Side-chain replacements in a minibinder against a Halobacteriales PAS domain-containing protein

The surface covered by the binder comprised one face of a target helix and several neighbouring loops, where a tyrosine and a tryptophan lay among charged and polar side chains. The target was a PAS domain-containing protein from Halobacteriales, and the binder was a minibinder of 69 residues.

Target sequence: MVDRTALRELLTSEPAAFAAGAAEYVGSVEPYESFDPDAVPVPTDELLDRERRLLWKARVLEDARFGVVLSGAAYEDNPIIYANRYFRDLSGHDLDWLVGENPRFLQGPDTESDSVTRLHEALRTWEPATVDLWNYRRDGEQFRNRVSLVPIPDAAGTVTHWFGIQERLDR

Starting binder sequence: GRWERKRRNMRRWVRDSLEERFLTREELLERLADFFRAAREDGVEPPGGEFDRLLEELRQRIIDYYAAR

Structure prediction before any mutation:
């Protein structure tokens, strides 16, 4: 199981520190200075500078052995901006379908209401959180998901973005 | 369009926040102001004062909700 505190610290670090730390999780790390957002198969023509850095981080972790989801602010209903290969495989959805969606689509009949409440509380209070809950793939298959929410503040301290970290527990 | 979707999302966010009660009245007003400041700095403000009208609408909804309690 991956260390969620270490990942939270990594995802909130400056570019040079992120690149150094990400090497623990992936075989090669593209430097931020060479990152081309137009090579990413998502809409990138309206990216803010801080969003470009966040997208870069998610792309560096493309082949990590855990899921990484970058999402936007609550006032846009936390839309997915990018999801790495692990998450796409875990959920059964391709990137075109995922972009713009709120991650609640993973929930279903056996999803624990107290776990959902814990995620909602974290999203409202801007606190990190880790919960285990039943989620559902595109084809309806149930899986046990450990989800961590990582709030990403802007320079003024407003949480405008989130990383989600996922790890399937029942394999 | 995009502005209508954003307005709908903000209204829902306020409604849900009031029902969930994870935030105090003061915290909720502060979060609302923070979100509008962040969106304005990012240049996504529509013309014609619609942004300010939505902020005032949502502030008043929060105030009215707590005044009725």

Initially, binder helix 1 ran from the target's A74–D77 loop to target R124. The following binder loop lay against the target helix spanning T117 to T125, and binder helix 2 crossed target W126, T158 and Y75. All structures were computed, and every verdict on binding was a prediction from a modelled interface, not a measurement. Each step was made on, and compared with, the best design so far, called the reference.

Step 1. The replacement R31L, in binder helix 2, was predicted to be severely damaging. The arginine had rested against target W126, whereas the leucine variant could not be placed reliably on the target. A shorter, wholly nonpolar side chain may have suited this site poorly, although there were no dependable new contacts to examine.

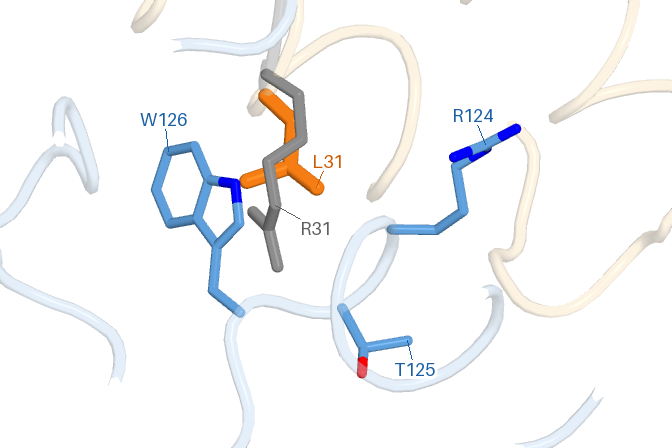
Binder replacement R31L, with the old side chain in gray, the new one in orange, and target R124, T125 and W126 in blue. These views use one predicted model apiece and draw its polar contacts as dashes; some don't hold up in repeat predictions, and the text doesn't count them.

Step 2. F22L in the binder loop and R31Q in helix 2 were together predicted to be tolerated, leaving the reference unchanged. L22 kept the phenylalanine's contacts with target E121 and R124 but not those with T117 and H120. Q31 still lay against target W126 and added a hydrogen bond to the R124 backbone. Among other shifts, binder E20 gained a hydrogen bond to target H120, while binder R12 lost its salt bridge to target D77, so gains and losses may have cancelled.

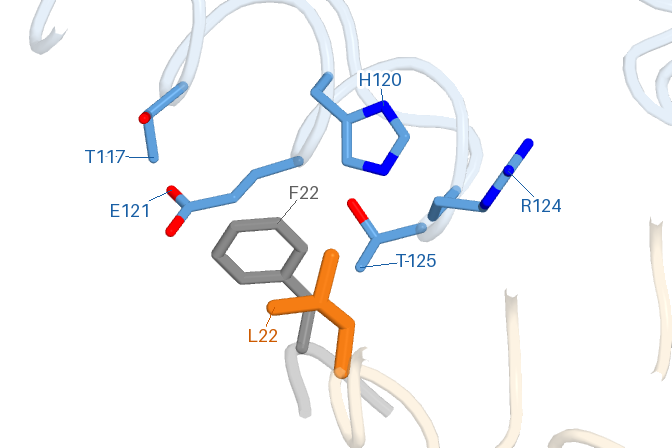
F22L beside target T117, H120, E121 and R124.

Step 3. Combining R12P in helix 1 with L23R in the loop was predicted to be highly damaging. Binder R12 had paired with target D77, and L23 had rested on target R124 and T125; no trustworthy arrangement emerged for the variant. Proline can disrupt a helix and arginine brings charge to a packing site, so either could have contributed.

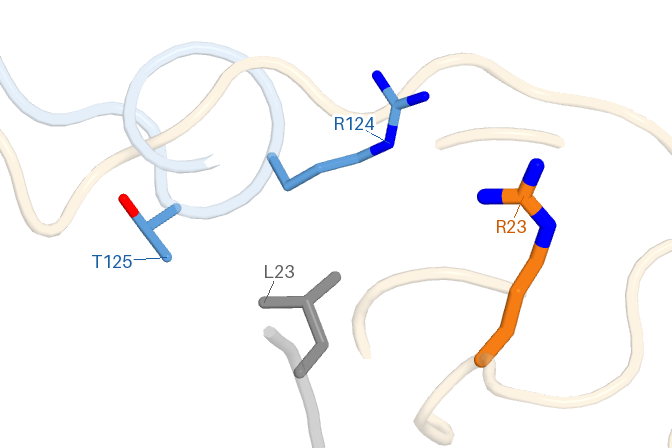
L23R near target R124 and T125, with the variant superimposed on the earlier design's pose.

Step 4. For F22K alone, the prediction was strongly damaging. The ring had spanned target T117, H120, E121 and R124, and with lysine the binder found no convincing placement. Since leucine had been accepted in step 2, the site probably needed hydrophobic bulk, and a positive charge may also have been repelled by target R124.

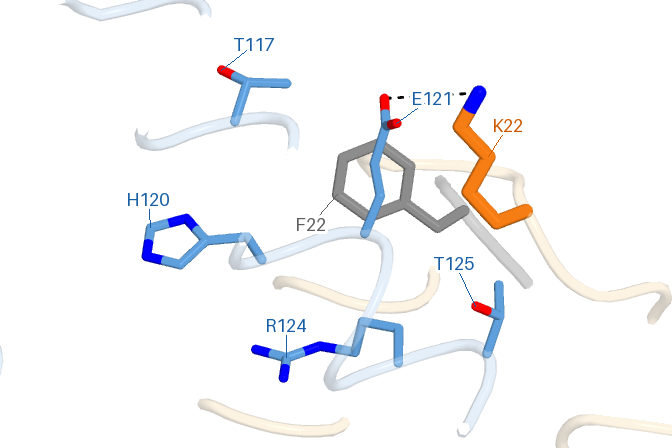
F22K with target T117, H120, E121 and R124.

Step 5. E20D, late in helix 1, was predicted to be tolerated, with no real change. Aspartate preserved the glutamate's salt bridge to target R124 and also lay against that residue, suggesting that either length of acid could serve. The reference retained E20.

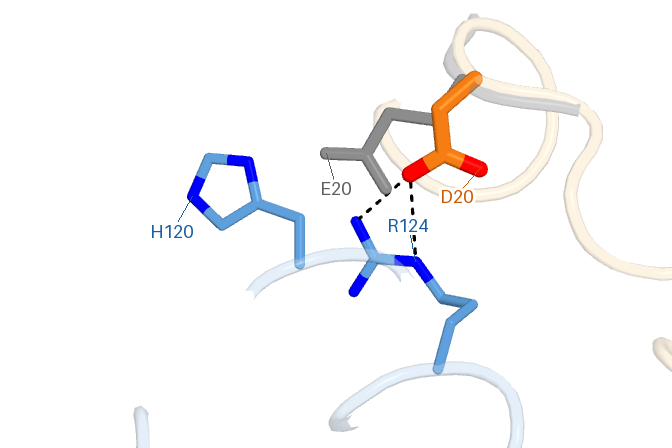
E20D beside target H120 and R124.

Step 6. The pair E20T and R37S, in helices 1 and 2 respectively, was predicted to be damaging. Threonine only grazed target R124, where glutamate had formed a salt bridge. Serine kept neither the arginine's salt bridge to target D154 nor its hydrogen bond to T158, and binder F22 lost contact with target R124. The loss of charge pairing was a plausible cause, but the two replacements were not separated.

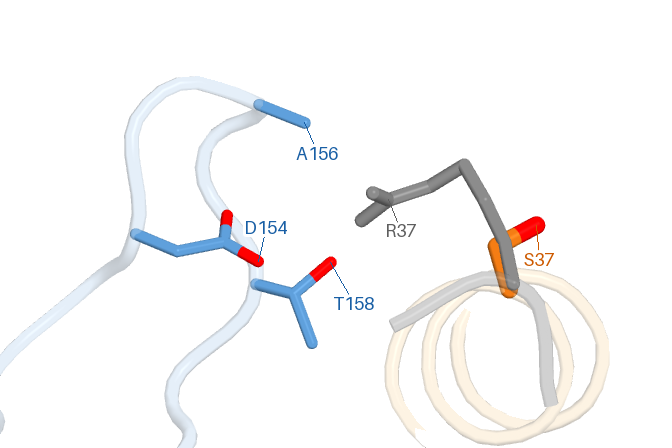
R37S with target D154, A156 and T158.

Step 7. N9V in helix 1 was predicted to be advantageous, and the variant became the reference. Asparagine had only brushed target Y75, E76 and D77, whereas valine settled against Y75 and D77. A nonpolar side chain probably made a better neighbour for the tyrosine ring. Elsewhere, binder K6 packed against target E76 and binder R31 gained a hydrogen bond to the target R124 backbone, although binder R37 lost its salt bridge to target D154.

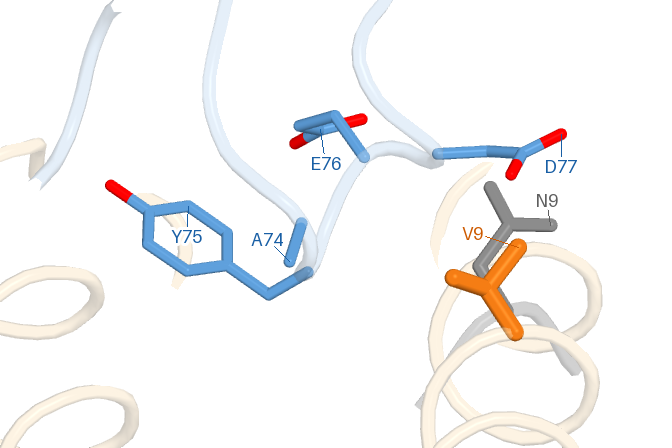
N9V beside target A74, Y75, E76 and D77.

Step 8. Made together in helix 2, D34G and F35L were predicted to be advantageous, and both were carried forward. D34 had lain against target W126 and T158, while glycine scarcely reached T158. L35 met the same target residues as the phenylalanine: A74, Y75, W126 and T158. Binder W13 gained contact with target A74, binder K6 stopped packing against target E76, and binder D42 approached the similarly charged target E51. The contacts did not explain the gain; smaller side chains may have eased the fit of the helix.

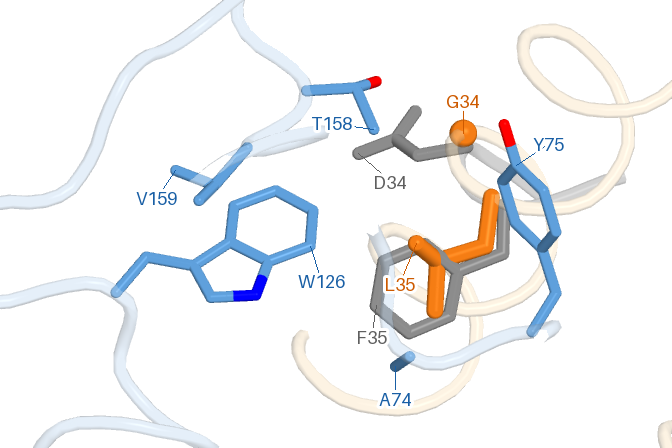
F35L and D34G with target A74, Y75, W126 and T158.

Step 9. D16N in helix 1, accompanied by the reversal L35F, was predicted to be damaging. Binder D16 had formed a salt bridge with target R124, which the neutral asparagine hardly touched. Phenylalanine again met the same target residues as leucine. The lost charge pair, the restored bulk or both could have been responsible.

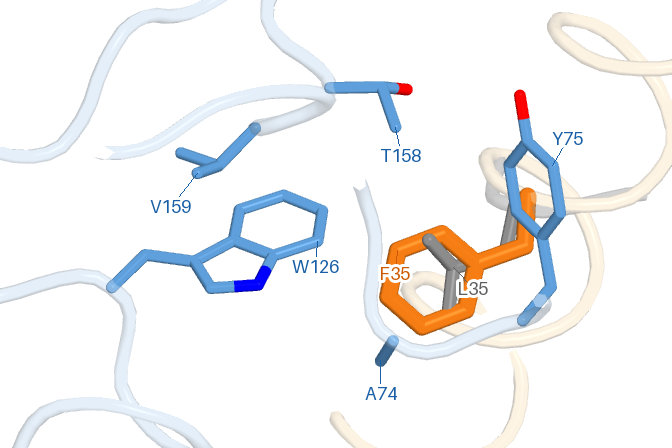
L35F with target A74, Y75, W126 and T158.

Step 10. Early in helix 1, R5K was predicted to be neutral, and it was not adopted. Arginine had made only glancing contact with target E76 and D77, and lysine made no lasting contact, so there was apparently little to lose.

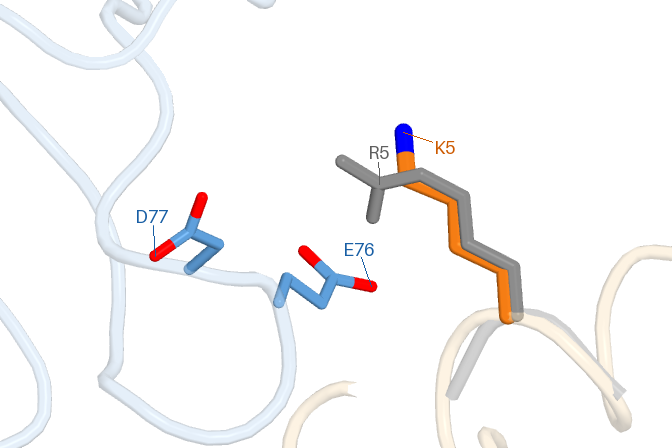
R5K near target E76 and D77.

Step 11. The helix 2 replacement D42Y was predicted to be tolerated without benefit, so D42 stayed. The aspartate had hydrogen-bonded to target Y75 while sitting near the negative charge of target E51. Tyrosine instead leaned on target L48 and T160, in what seemed an even exchange of polar contact for packing.

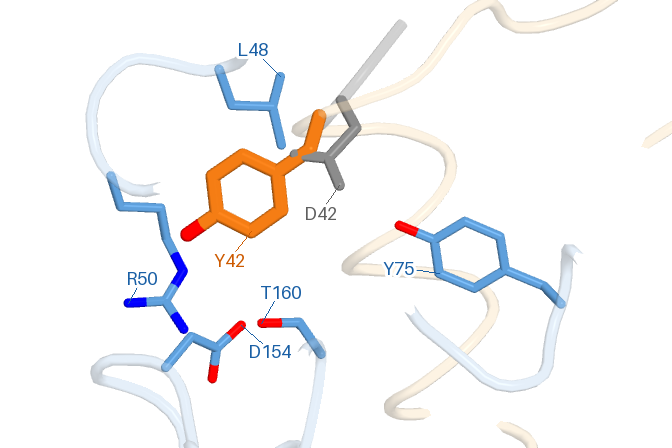
D42Y among target L48, R50, Y75, D154 and T160.

Step 12. V9M and R31K were jointly predicted to be tolerated, and the reference stood. Methionine kept the valine's contacts with target Y75 and D77 and added E76. Lysine lay against target T125 and W126 but lacked the arginine's hydrogen bonds to the backbone of R124 and T125. Those bonds may have been dispensable, or offset by new contacts such as a salt bridge from binder R2 to target E76.

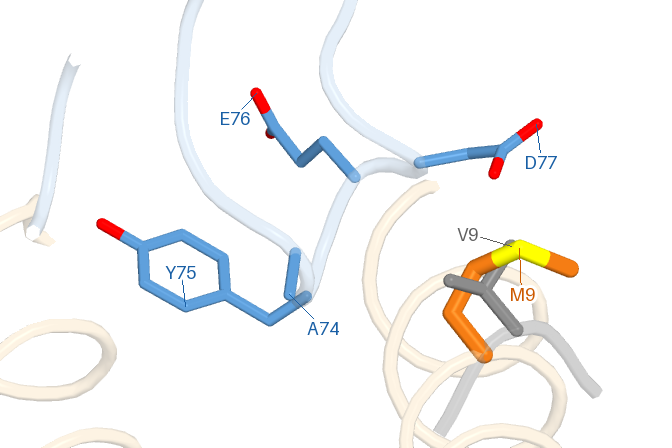
V9M beside target A74, Y75, E76 and D77.

Step 13. S17N in helix 1, combined with R31L, was predicted to be severely damaging. S17 had hydrogen-bonded to target R124, and R31 had engaged target W126 and the backbone of R124 and T125. Neither new residue held a stable contact, and binder F22 and L23 lost part of their packing on the target helix. Given step 1, R31L was the likelier cause.

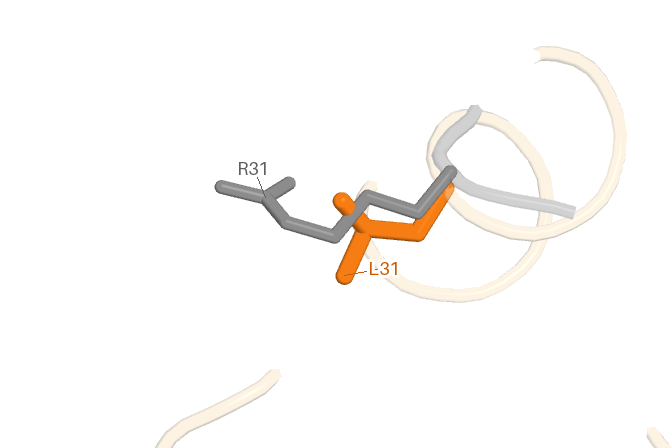
R31L, with the old binder superimposed on the new pose and no target residue near enough to be drawn.

Step 14. On its own, L23R was predicted to be strongly damaging. Leucine had rested on target R124 and T125; arginine kept contact with T125, hydrogen-bonded to its backbone and formed a salt bridge with target E127. However, binder E20 lost its salt bridge to target R124, and binder F22 parted from target T117 and H120. The new polar contacts apparently came at the expense of more valuable neighbouring ones.

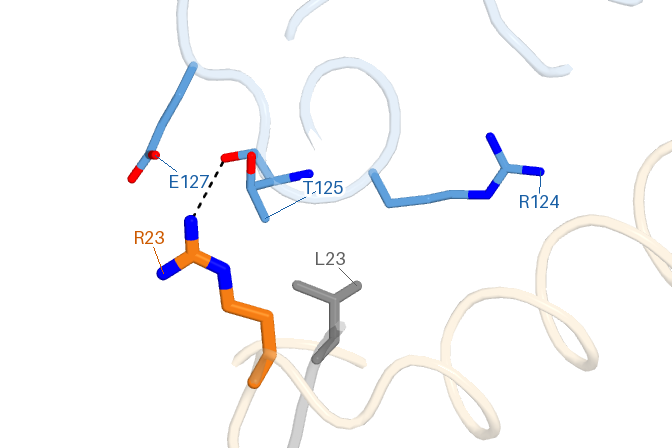
L23R with target R124, T125 and E127.

Step 15. Two helix 1 replacements, K6F and S17N, were together predicted to be advantageous and entered the reference. Position 6 exchanged a salt bridge with target E76 for packing against Y75, and position 17 exchanged its hydrogen bond to target R124 for packing against that residue. Binder R2 and V9 picked up contacts with target E76, and binder D42 packed against target Y75, while binder W13 left target A74. Fuller enclosure of the tyrosine may have driven the gain, though neither replacement was tested alone.

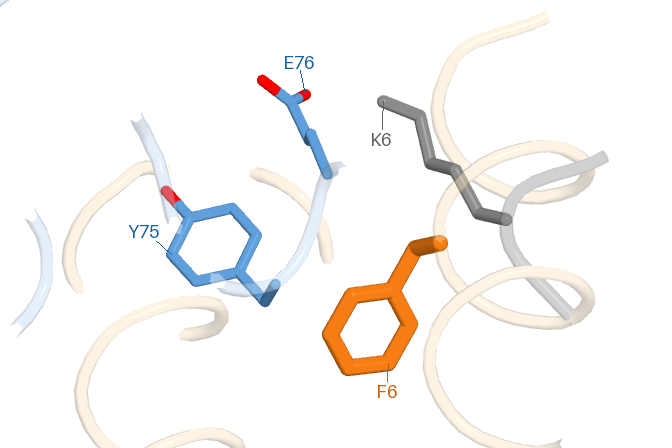
K6F beside target Y75 and E76.

Step 16. R31Y was predicted to be tolerated, with no advantage over the reference. Like arginine, tyrosine lay against target W126 and hydrogen-bonded to the T125 backbone; it also packed against T125 but lacked the bond to R124. Binder N17 and V44 lost their packing on target R124 and Y75, respectively. A large side chain with a polar tip appeared to be an adequate substitute.

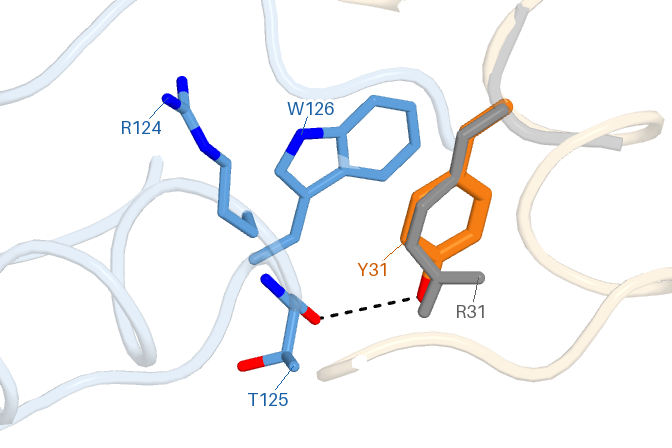
R31Y with target R124, T125 and W126.

The best design overall was that of step 15, carrying K6F, N9V, S17N, D34G and F35L. Together these were predicted to be highly advantageous relative to the start, and the interface was modelled with confidence.

Final binder sequence: GRWERFRRVMRRWVRDNLEERFLTREELLERLAGLFRAAREDGVEPPGGEFDRLLEELRQRIIDYYAAR

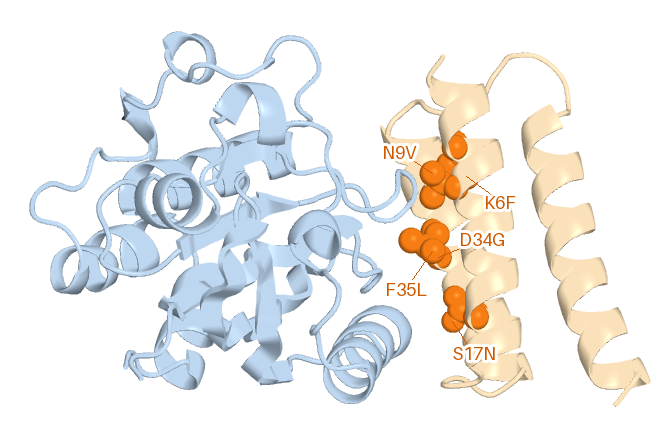
The whole final complex, with the target in pale blue, the binder in pale orange and side chains that differ from the start as orange spheres.

The predictions favored a binder that held two main regions of the target. Around target Y75, they favored nonpolar side chains at binder positions 6 and 9, alongside M10, A39 and V44, with binder R2 and R12 pairing with target E76 and D77. On the target helix, they favored a hydrophobic residue at binder position 22 and leucine at 23, with acids at 16 and 20 facing target R124. Binder position 31, beside target W126, accepted side chains with reach and a polar end: arginine, tyrosine and, in combined replacements, glutamine or lysine. Glycine at 34 and leucine at 35 were favored as a pair. The predictions argued most clearly against lysine at 22, arginine at 23 and leucine at 31. Less certainly, because the evidence came from paired replacements, they also argued against proline at 12, serine at 37 and removal of the acid at 16 or 20.